# Side-chain substitutions in a minibinder against the RimM PRC barrel domain

A protein surface that mixes exposed nonpolar side chains with charged ones poses two problems at once. A binder has to shield the nonpolar groups from water without stranding a neighbouring charge away from both solvent and a partner. The site examined here, on the PRC barrel domain-containing ribosome maturation factor RimM from Atopobiaceae, was of this kind, with aromatic and aliphatic residues on its strands and prolines and charges in the adjoining loops. All structures were computed, and effects on binding were assessed from those models rather than measured.

Target sequence: MDRYRIIASVDKPRGAKGGVVCCPVDGLPLLLQPGMALWIVPPTLRGPRQVEVRSTKDGPRGQQVRLSGIDDLSAAEKIAGRYLLAREADLPGDLLLHDPQALVGLKVVDATLGDLGSISAVMSGPAQDVWEIQGPYGTVLVPAVSEFLVQADDDLITMDLPSGLVEASR

Starting binder sequence: GLSPAGRLSQEKRELETATPYVVLLIYIEERLDELIHLRYDPEWIAISRGIDALFDAVGRGEDPDDVYRRIQRLKARIEAFRNR

Modelled complex:
Amino acid sequence: MDRYRIIASVDKPRGAKGGVVCCPVDGLPLLLQPGMALWIVPPTLRGPRQVEVRSTKDGPRGQQVRLSGIDDLSAAEKIAGRYLLAREADLPGDLLLHDPQALVGLKVVDATLGDLGSISAVMSGPAQDVWEIQGPYGTVLVPAVSEFLVQADDDLITMDLPSGLVEASR
Amino acid sequence: GLSPAGRLSQEKRELETATPYVVLLIYIEERLDELIHLRYDPEWIAISRGIDALFDAVGRGEDPDDVYRRIQRLKARIEAFRNR
């Protein structure tokens, strides 16, 4: 059975042709892309249950989006305030790396060094986010990049860090 | 009425309640779609309408235990139809 995740809210209509403004939830990045299949939660009565992203335009608050079957202001108004559910397989594999509310408190294990401790903070950087980890090696700073990620579960993150990175972070 | 904070808490609870049932309904809709070559059979049509009604029931916030039982009955109905 495939896994699903709420990735955005529909904030409000935009324009007369069915456009909407969608905002990411849970600290997620802007994830909507043309061709992506989404489900509206909670479902609307006799409205489209599944939609496809037709176009996006990134903005300061989220994305301006056109969705299949949402073709006028009335249709956009019916979905305003609802949420967009995506199949996790359609999302970038590194999605977890950027959700501070999901990350803080999670345990981190390195493939070579073992237990690194738990994430205490997620810090924004100019190129990528950085995780602050408190544990047996003290405070360790780890760039939040998919190249280091082996596996991420709800309870545990497994990393494969470059040799010496933990020592350099001290 | 509810305060702004109270409305946000209620919306979060409604989302958390609805999402698992939407996921189950997506699953059973996919099981019916495996039988799309039979889409003109009255049983296929009846099951498809049952799925629509359950999406509506979830959207209306109907009793989760009742919705779950109806989903399970519909799953069994699809399997019986598949083996017919």

The 84-residue binder met the target through two helices. On the first, Leu15, Val22, Val23, Ile26 and Tyr27 covered a surface formed by the target's Met1, Tyr4, Trp39, Val41, Pro43 and Tyr83. On the second, Phe55, Asp56 and Val58 lay along the target loop bearing Pro43, Leu45 and Arg49, and that arginine formed salt bridges with binder Glu29 and Asp52. Each candidate was made from, and compared with, the best design so far, called the parent.

## L8A, E14Y, L15R and L24N

The first candidate combined L8A, E14Y, L15R and L24N, all in the first helix, and its predicted affinity was higher. Leu15 had rested against the target's Val41 and Tyr83. Arg15 kept the Tyr83 contact and formed a salt bridge with target Asp26, as suits a residue with a nonpolar stem and a charged tip. Tyr14 reached target Pro42, whereas Glu14 had lacked a steady partner, and binder Arg60 came against target Leu45. Positions 8 and 24 made little or no contact before or after. The gain probably arose at positions 14 and 15, although no substitution was isolated. All four were carried forward.

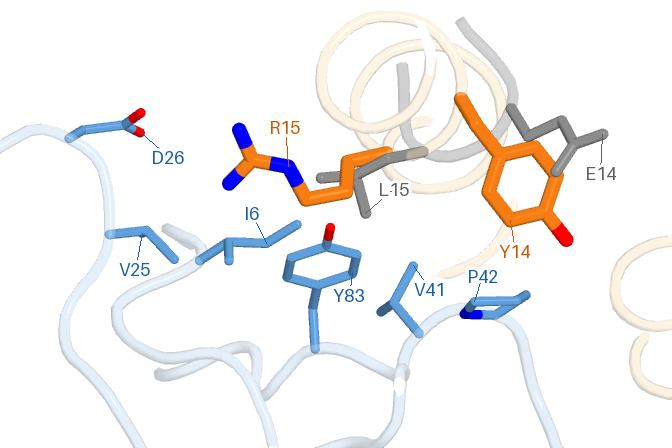
L15R and E14Y near target Asp26, Val41, Pro42 and Tyr83, with old side chains in gray, new ones in orange and target residues in blue. Only one of the repeated predictions is pictured each time, with dashes for its possible hydrogen bonds; some don't hold up in repeat predictions, and the text doesn't count them.

## A18L

A18L, also in the first helix, was predicted to boost binding. Alanine had only grazed the target's Val41, while leucine settled against both Val41 and Pro42, presumably filling nonpolar space that a methyl group could not. Binder Arg15 also gained contact with target Val25, and binder Val23 with target Met1. This candidate became the parent.

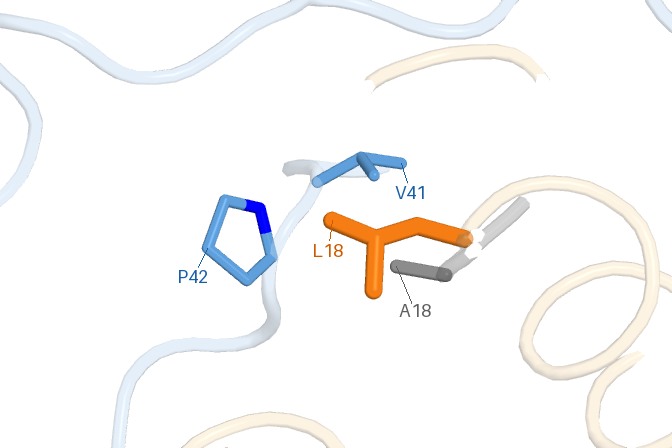
A18L beside target Val41 and Pro42.

## E11N, Y14L, E29Q and K75S

With E11N, Y14L, E29Q and K75S, predicted binding was weaker. Asn11 made new contacts with the target's Pro42 and Gly81, including a hydrogen bond to the Gly81 backbone. However, Leu14 lost the contact with target Tyr83 that Tyr14 made in this parent, and Gln29 gave up the salt bridge to Arg49. Position 75, in the third helix, had been marginal.

The pose also shifted. Binder Lys12 exchanged its salt bridge with Asp26 for contact with Tyr83, Leu18 left Val41, Val23 left Met1, and Tyr27 gained contacts with the target's Asp2 and Tyr4. The losses apparently outweighed the gains, and the parent was retained.

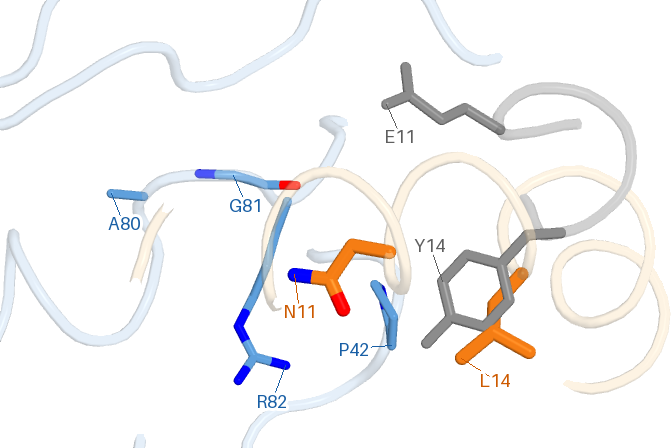
E11N and Y14L near target Pro42, Ala80, Gly81 and Arg82, with the old binder laid onto the new pose.

## K12R

K12R left predicted affinity essentially unchanged. In the first helix, Lys12 had formed a salt bridge with target Asp26 and a hydrogen bond to target Gln101, whereas arginine only brushed Asp26. These interactions may have been dispensable because binder Arg15 also paired with that aspartate. Lysine was kept.

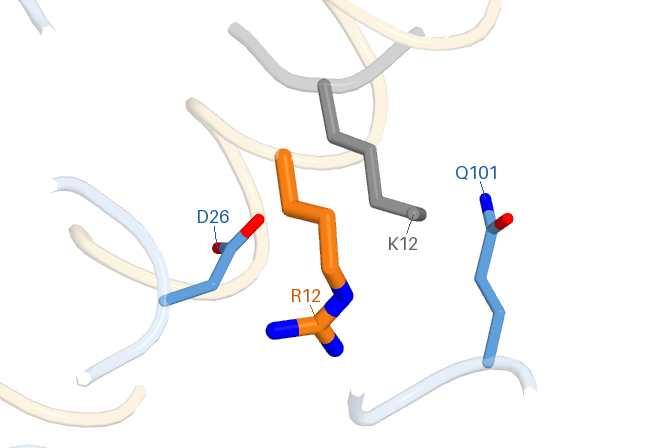
K12R with target Asp26 and Gln101.

## E29L and D52G

Together, E29L and D52G were predicted to destabilize the complex severely, and no reliable binding mode emerged. The two acids, one on each interface helix, had both paired with the target's Arg49. Neither replacement could balance its charge, and glycine may also have loosened the second helix. The candidate was discarded.

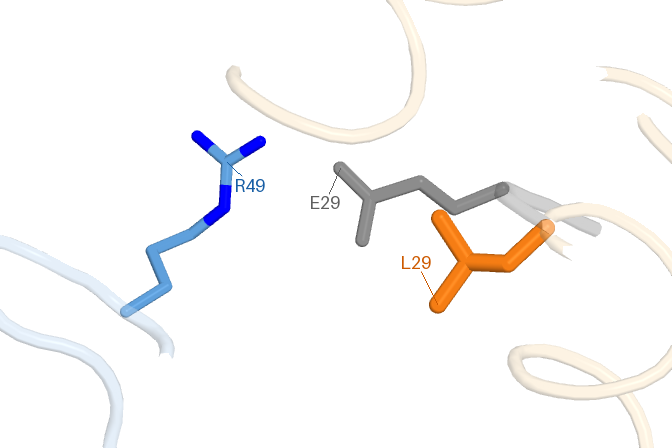
E29L near target Arg49, with the variant laid onto the earlier design's pose.

## H37E and F55Y

The candidate carrying H37E and F55Y was predicted to bind about as well as the parent. Position 37, in a binder loop, had no lasting contact in either form. In the second helix, Tyr55 lay against the target's Pro43 and Arg49 just as phenylalanine had, suggesting that the shared ring did the work. Neither substitution was adopted.

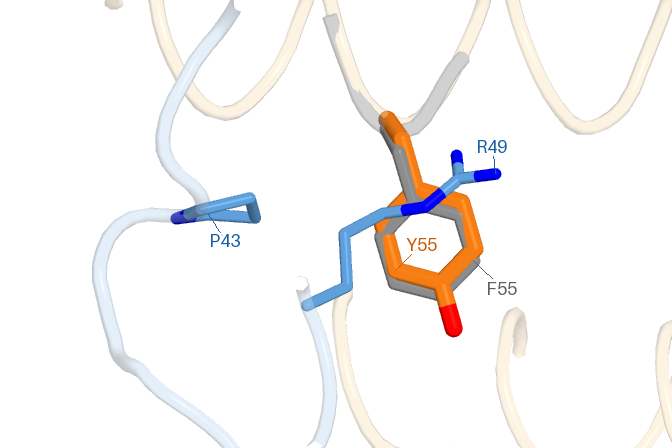
F55Y against target Pro43 and Arg49.

## V23T

V23T made no appreciable difference to predicted binding. Binder Val23 had touched the target's Met1 and Tyr4, and threonine kept only Tyr4. Its similar branched shape seemed sufficient despite the hydroxyl, and the Met1 contact appeared to matter little. Valine remained.

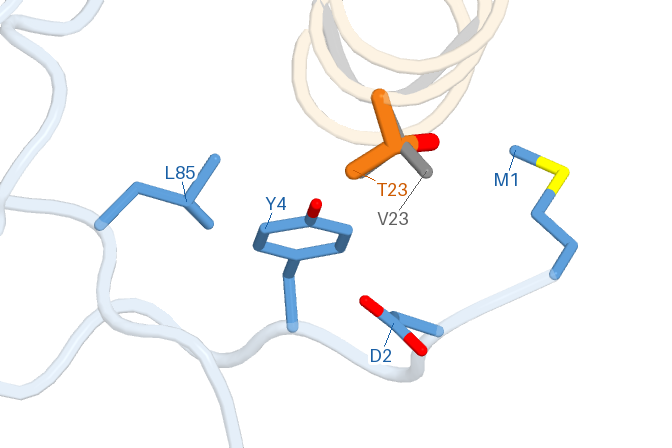
V23T among target Met1, Asp2, Tyr4 and Leu85.

## V23K

For V23K, predicted affinity was lower. Lysine touched both Met1 and Tyr4 of the target, as valine had, so the contacts alone did not explain the decline. A long, charged side chain may have paid a price in hydration and flexibility that compact valine and threonine avoided. It was not carried forward.

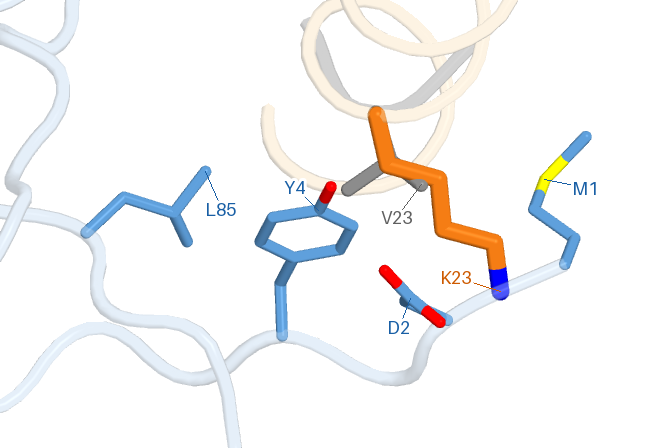
V23K among target Met1, Asp2, Tyr4 and Leu85.

## K12R, E30N, G59D and E62D

The combination of K12R, E30N, G59D and E62D was predicted to diminish binding sharply, leaving the binder without a dependable placement. K12R had been neutral alone, and Glu62, in a binder loop, had no steady partner. Glu30, in the first helix, had paired with target Arg87 while lying near the like charge of target Asp2. Gly59, in the second helix, had sat just within reach of target Pro42 and Pro43, where an aspartate could have added unwelcome bulk and charge. That was a plausible but unisolated cause, and the parent stood.

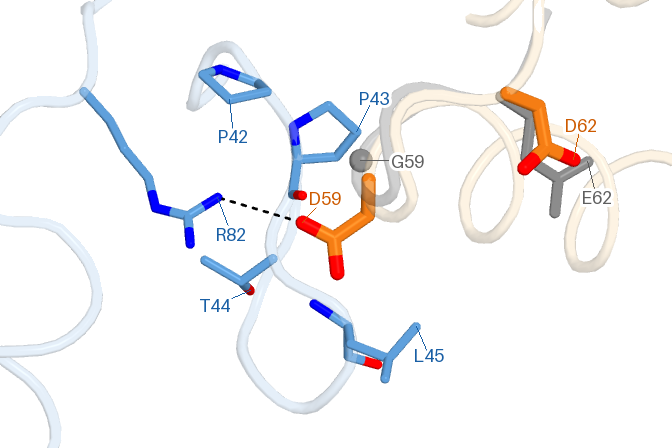
G59D and E62D near target Pro42, Pro43, Thr44, Leu45 and Arg82.

## E30N and F55Y

The pairing of E30N with F55Y was predicted to bind worse. Asn30 escaped the repulsion from target Asp2 but lost the salt bridge to Arg87, and only skimmed Tyr4. Tyr55 preserved the contacts with Pro43 and Arg49, while binder Val23 lost Met1. The contacts did not settle which substitution was responsible, and the pair was set aside.

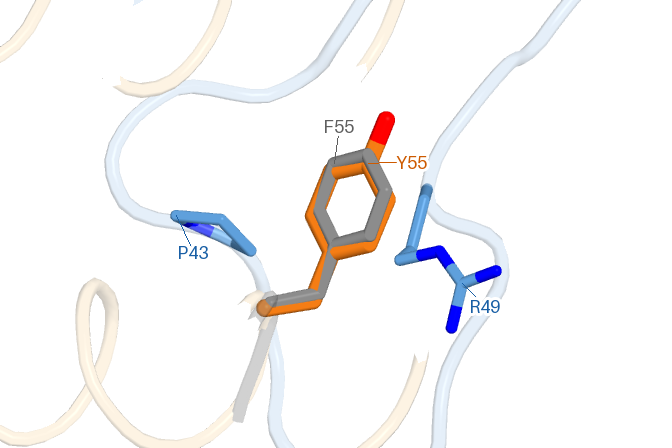
F55Y beside target Pro43 and Arg49.

## D52Q

With D52Q, predicted affinity stayed about level. Glutamine replaced the salt bridge to target Arg49 with a hydrogen bond to the same residue. A neutral polar partner thus seemed adequate here, perhaps because binder Glu29 still supplied a negative charge. Aspartate was retained.

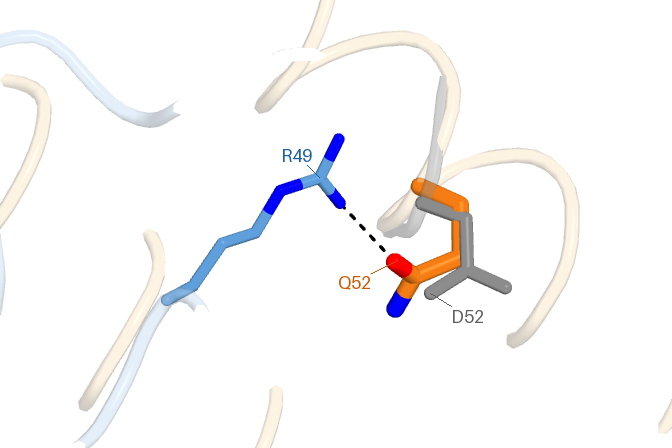
D52Q with target Arg49.

## V22G and E29D

Predicted binding was far weaker with V22G and E29D, and the model could not position the binder with confidence. Val22 had covered the target's Val41 and Pro43, so glycine probably left a cavity as well as a less stable helix. Asp29 kept its charge but may have been too short to reach target Arg49. Either could have contributed, and both were dropped.

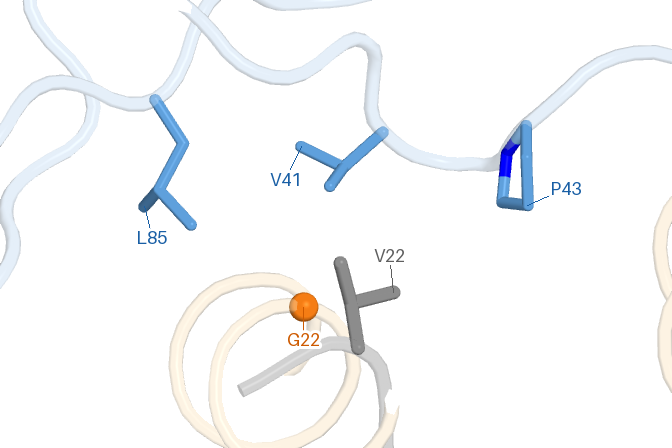
V22G near target Val41, Pro43 and Leu85.

## R15Q, L18M, I26L and E30K

R15Q, L18M, I26L and E30K, all in the first helix, were together predicted to destabilize the complex greatly, with no trustworthy pose remaining. Binder Arg15 had lain across the target's Ile6, Val25 and Tyr83 while pairing with Asp26, a salt bridge that glutamine could not form. Met18 and Leu26 altered the shapes presented to Val41 and Pro42 and to Tyr4 and Trp39, respectively. Lys30 put a positive charge where glutamate had paired with target Arg87. These possible costs could not be separated, and the parent was kept.

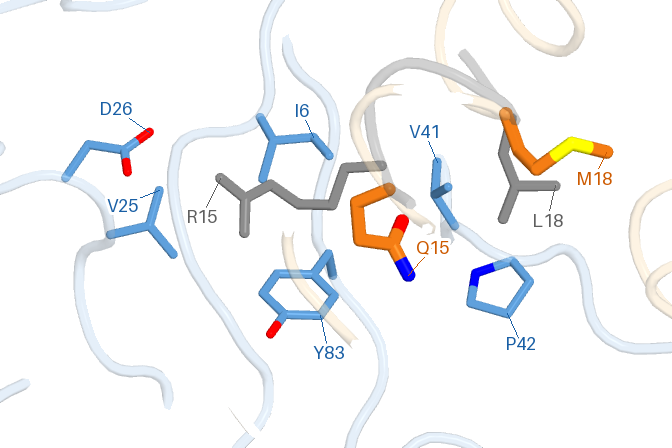
R15Q and L18M near target Ile6, Val25, Asp26, Val41, Pro42 and Tyr83.

## Y21L and E30N

The candidate with Y21L and E30N was predicted to bind better. Position 21, in the first helix, had no steady target contact as either residue. Asn30 again gave up both the Arg87 salt bridge and the proximity to Asp2, touching target Tyr4 only lightly, and binder Val23 again lost Met1. Since much the same changes had accompanied weaker predicted binding alongside F55Y, relief of repulsion was not a sufficient explanation. Leu21 may have acted indirectly through the binder's own structure. Both substitutions entered the new parent.

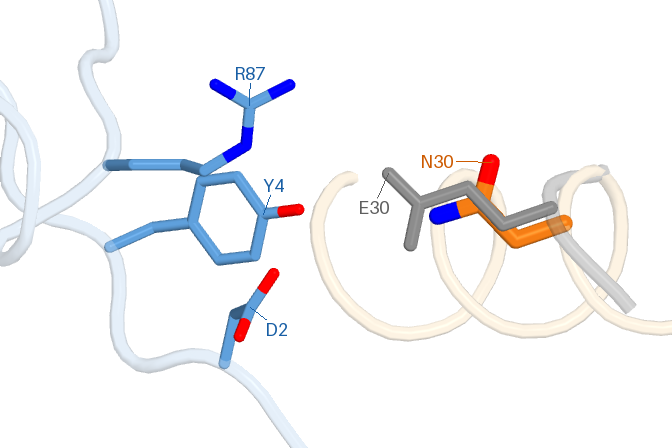
E30N near target Asp2, Tyr4 and Arg87.

## F55Y

On its own, F55Y left predicted binding much as it was. The ring again met the target's Pro43 and Arg49, although binder Val22 lost contact with Pro43. The hydroxyl offered no evident advantage, and phenylalanine stayed.

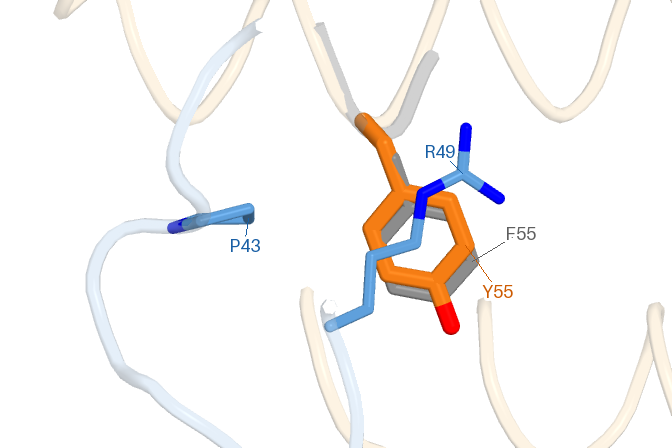
F55Y with target Pro43 and Arg49.

## The final design

The best design carried L8A, E14Y, L15R, A18L, Y21L, L24N and E30N. Its interface was modelled with confidence, and its predicted affinity was far higher than that of the starting binder.

Final binder sequence: GLSPAGRASQEKRYRETLTPLVVNLIYIENRLDELIHLRYDPEWIAISRGIDALFDAVGRGEDPDDVYRRIQRLKARIEAFRNR

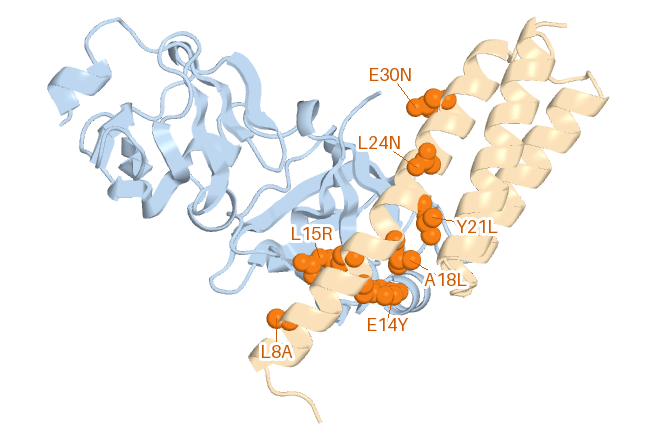
The whole final complex, with the target in pale blue, the binder in pale orange and side chains that differ from the start as orange spheres.

## What the target asks of a binder

The predictions favored nonpolar coverage of the target's strands and prolines, with charged partners alongside. Leucine at binder position 18, against Val41 and Pro42, was the one individually demonstrated gain in the models. Val22 and Ile26 continued that surface toward Pro43, Tyr4 and Trp39, and Tyr14 and Arg15 covered Tyr83, with the arginine also pairing with Asp26. Support for these four residues came only from combined substitutions. Position 23 suited a compact valine or threonine, and position 55 either phenylalanine or tyrosine.

Target Arg49 was best served by glutamate at position 29 together with aspartate or glutamine at 52. Position 12 accepted lysine or arginine, while asparagine at 30 was favorable only in the company of Leu21. The predictions argued against lysine at 23 and, less directly, against glycine at 22, aspartate at 59, loss of Arg15 and removal of both partners of Arg49.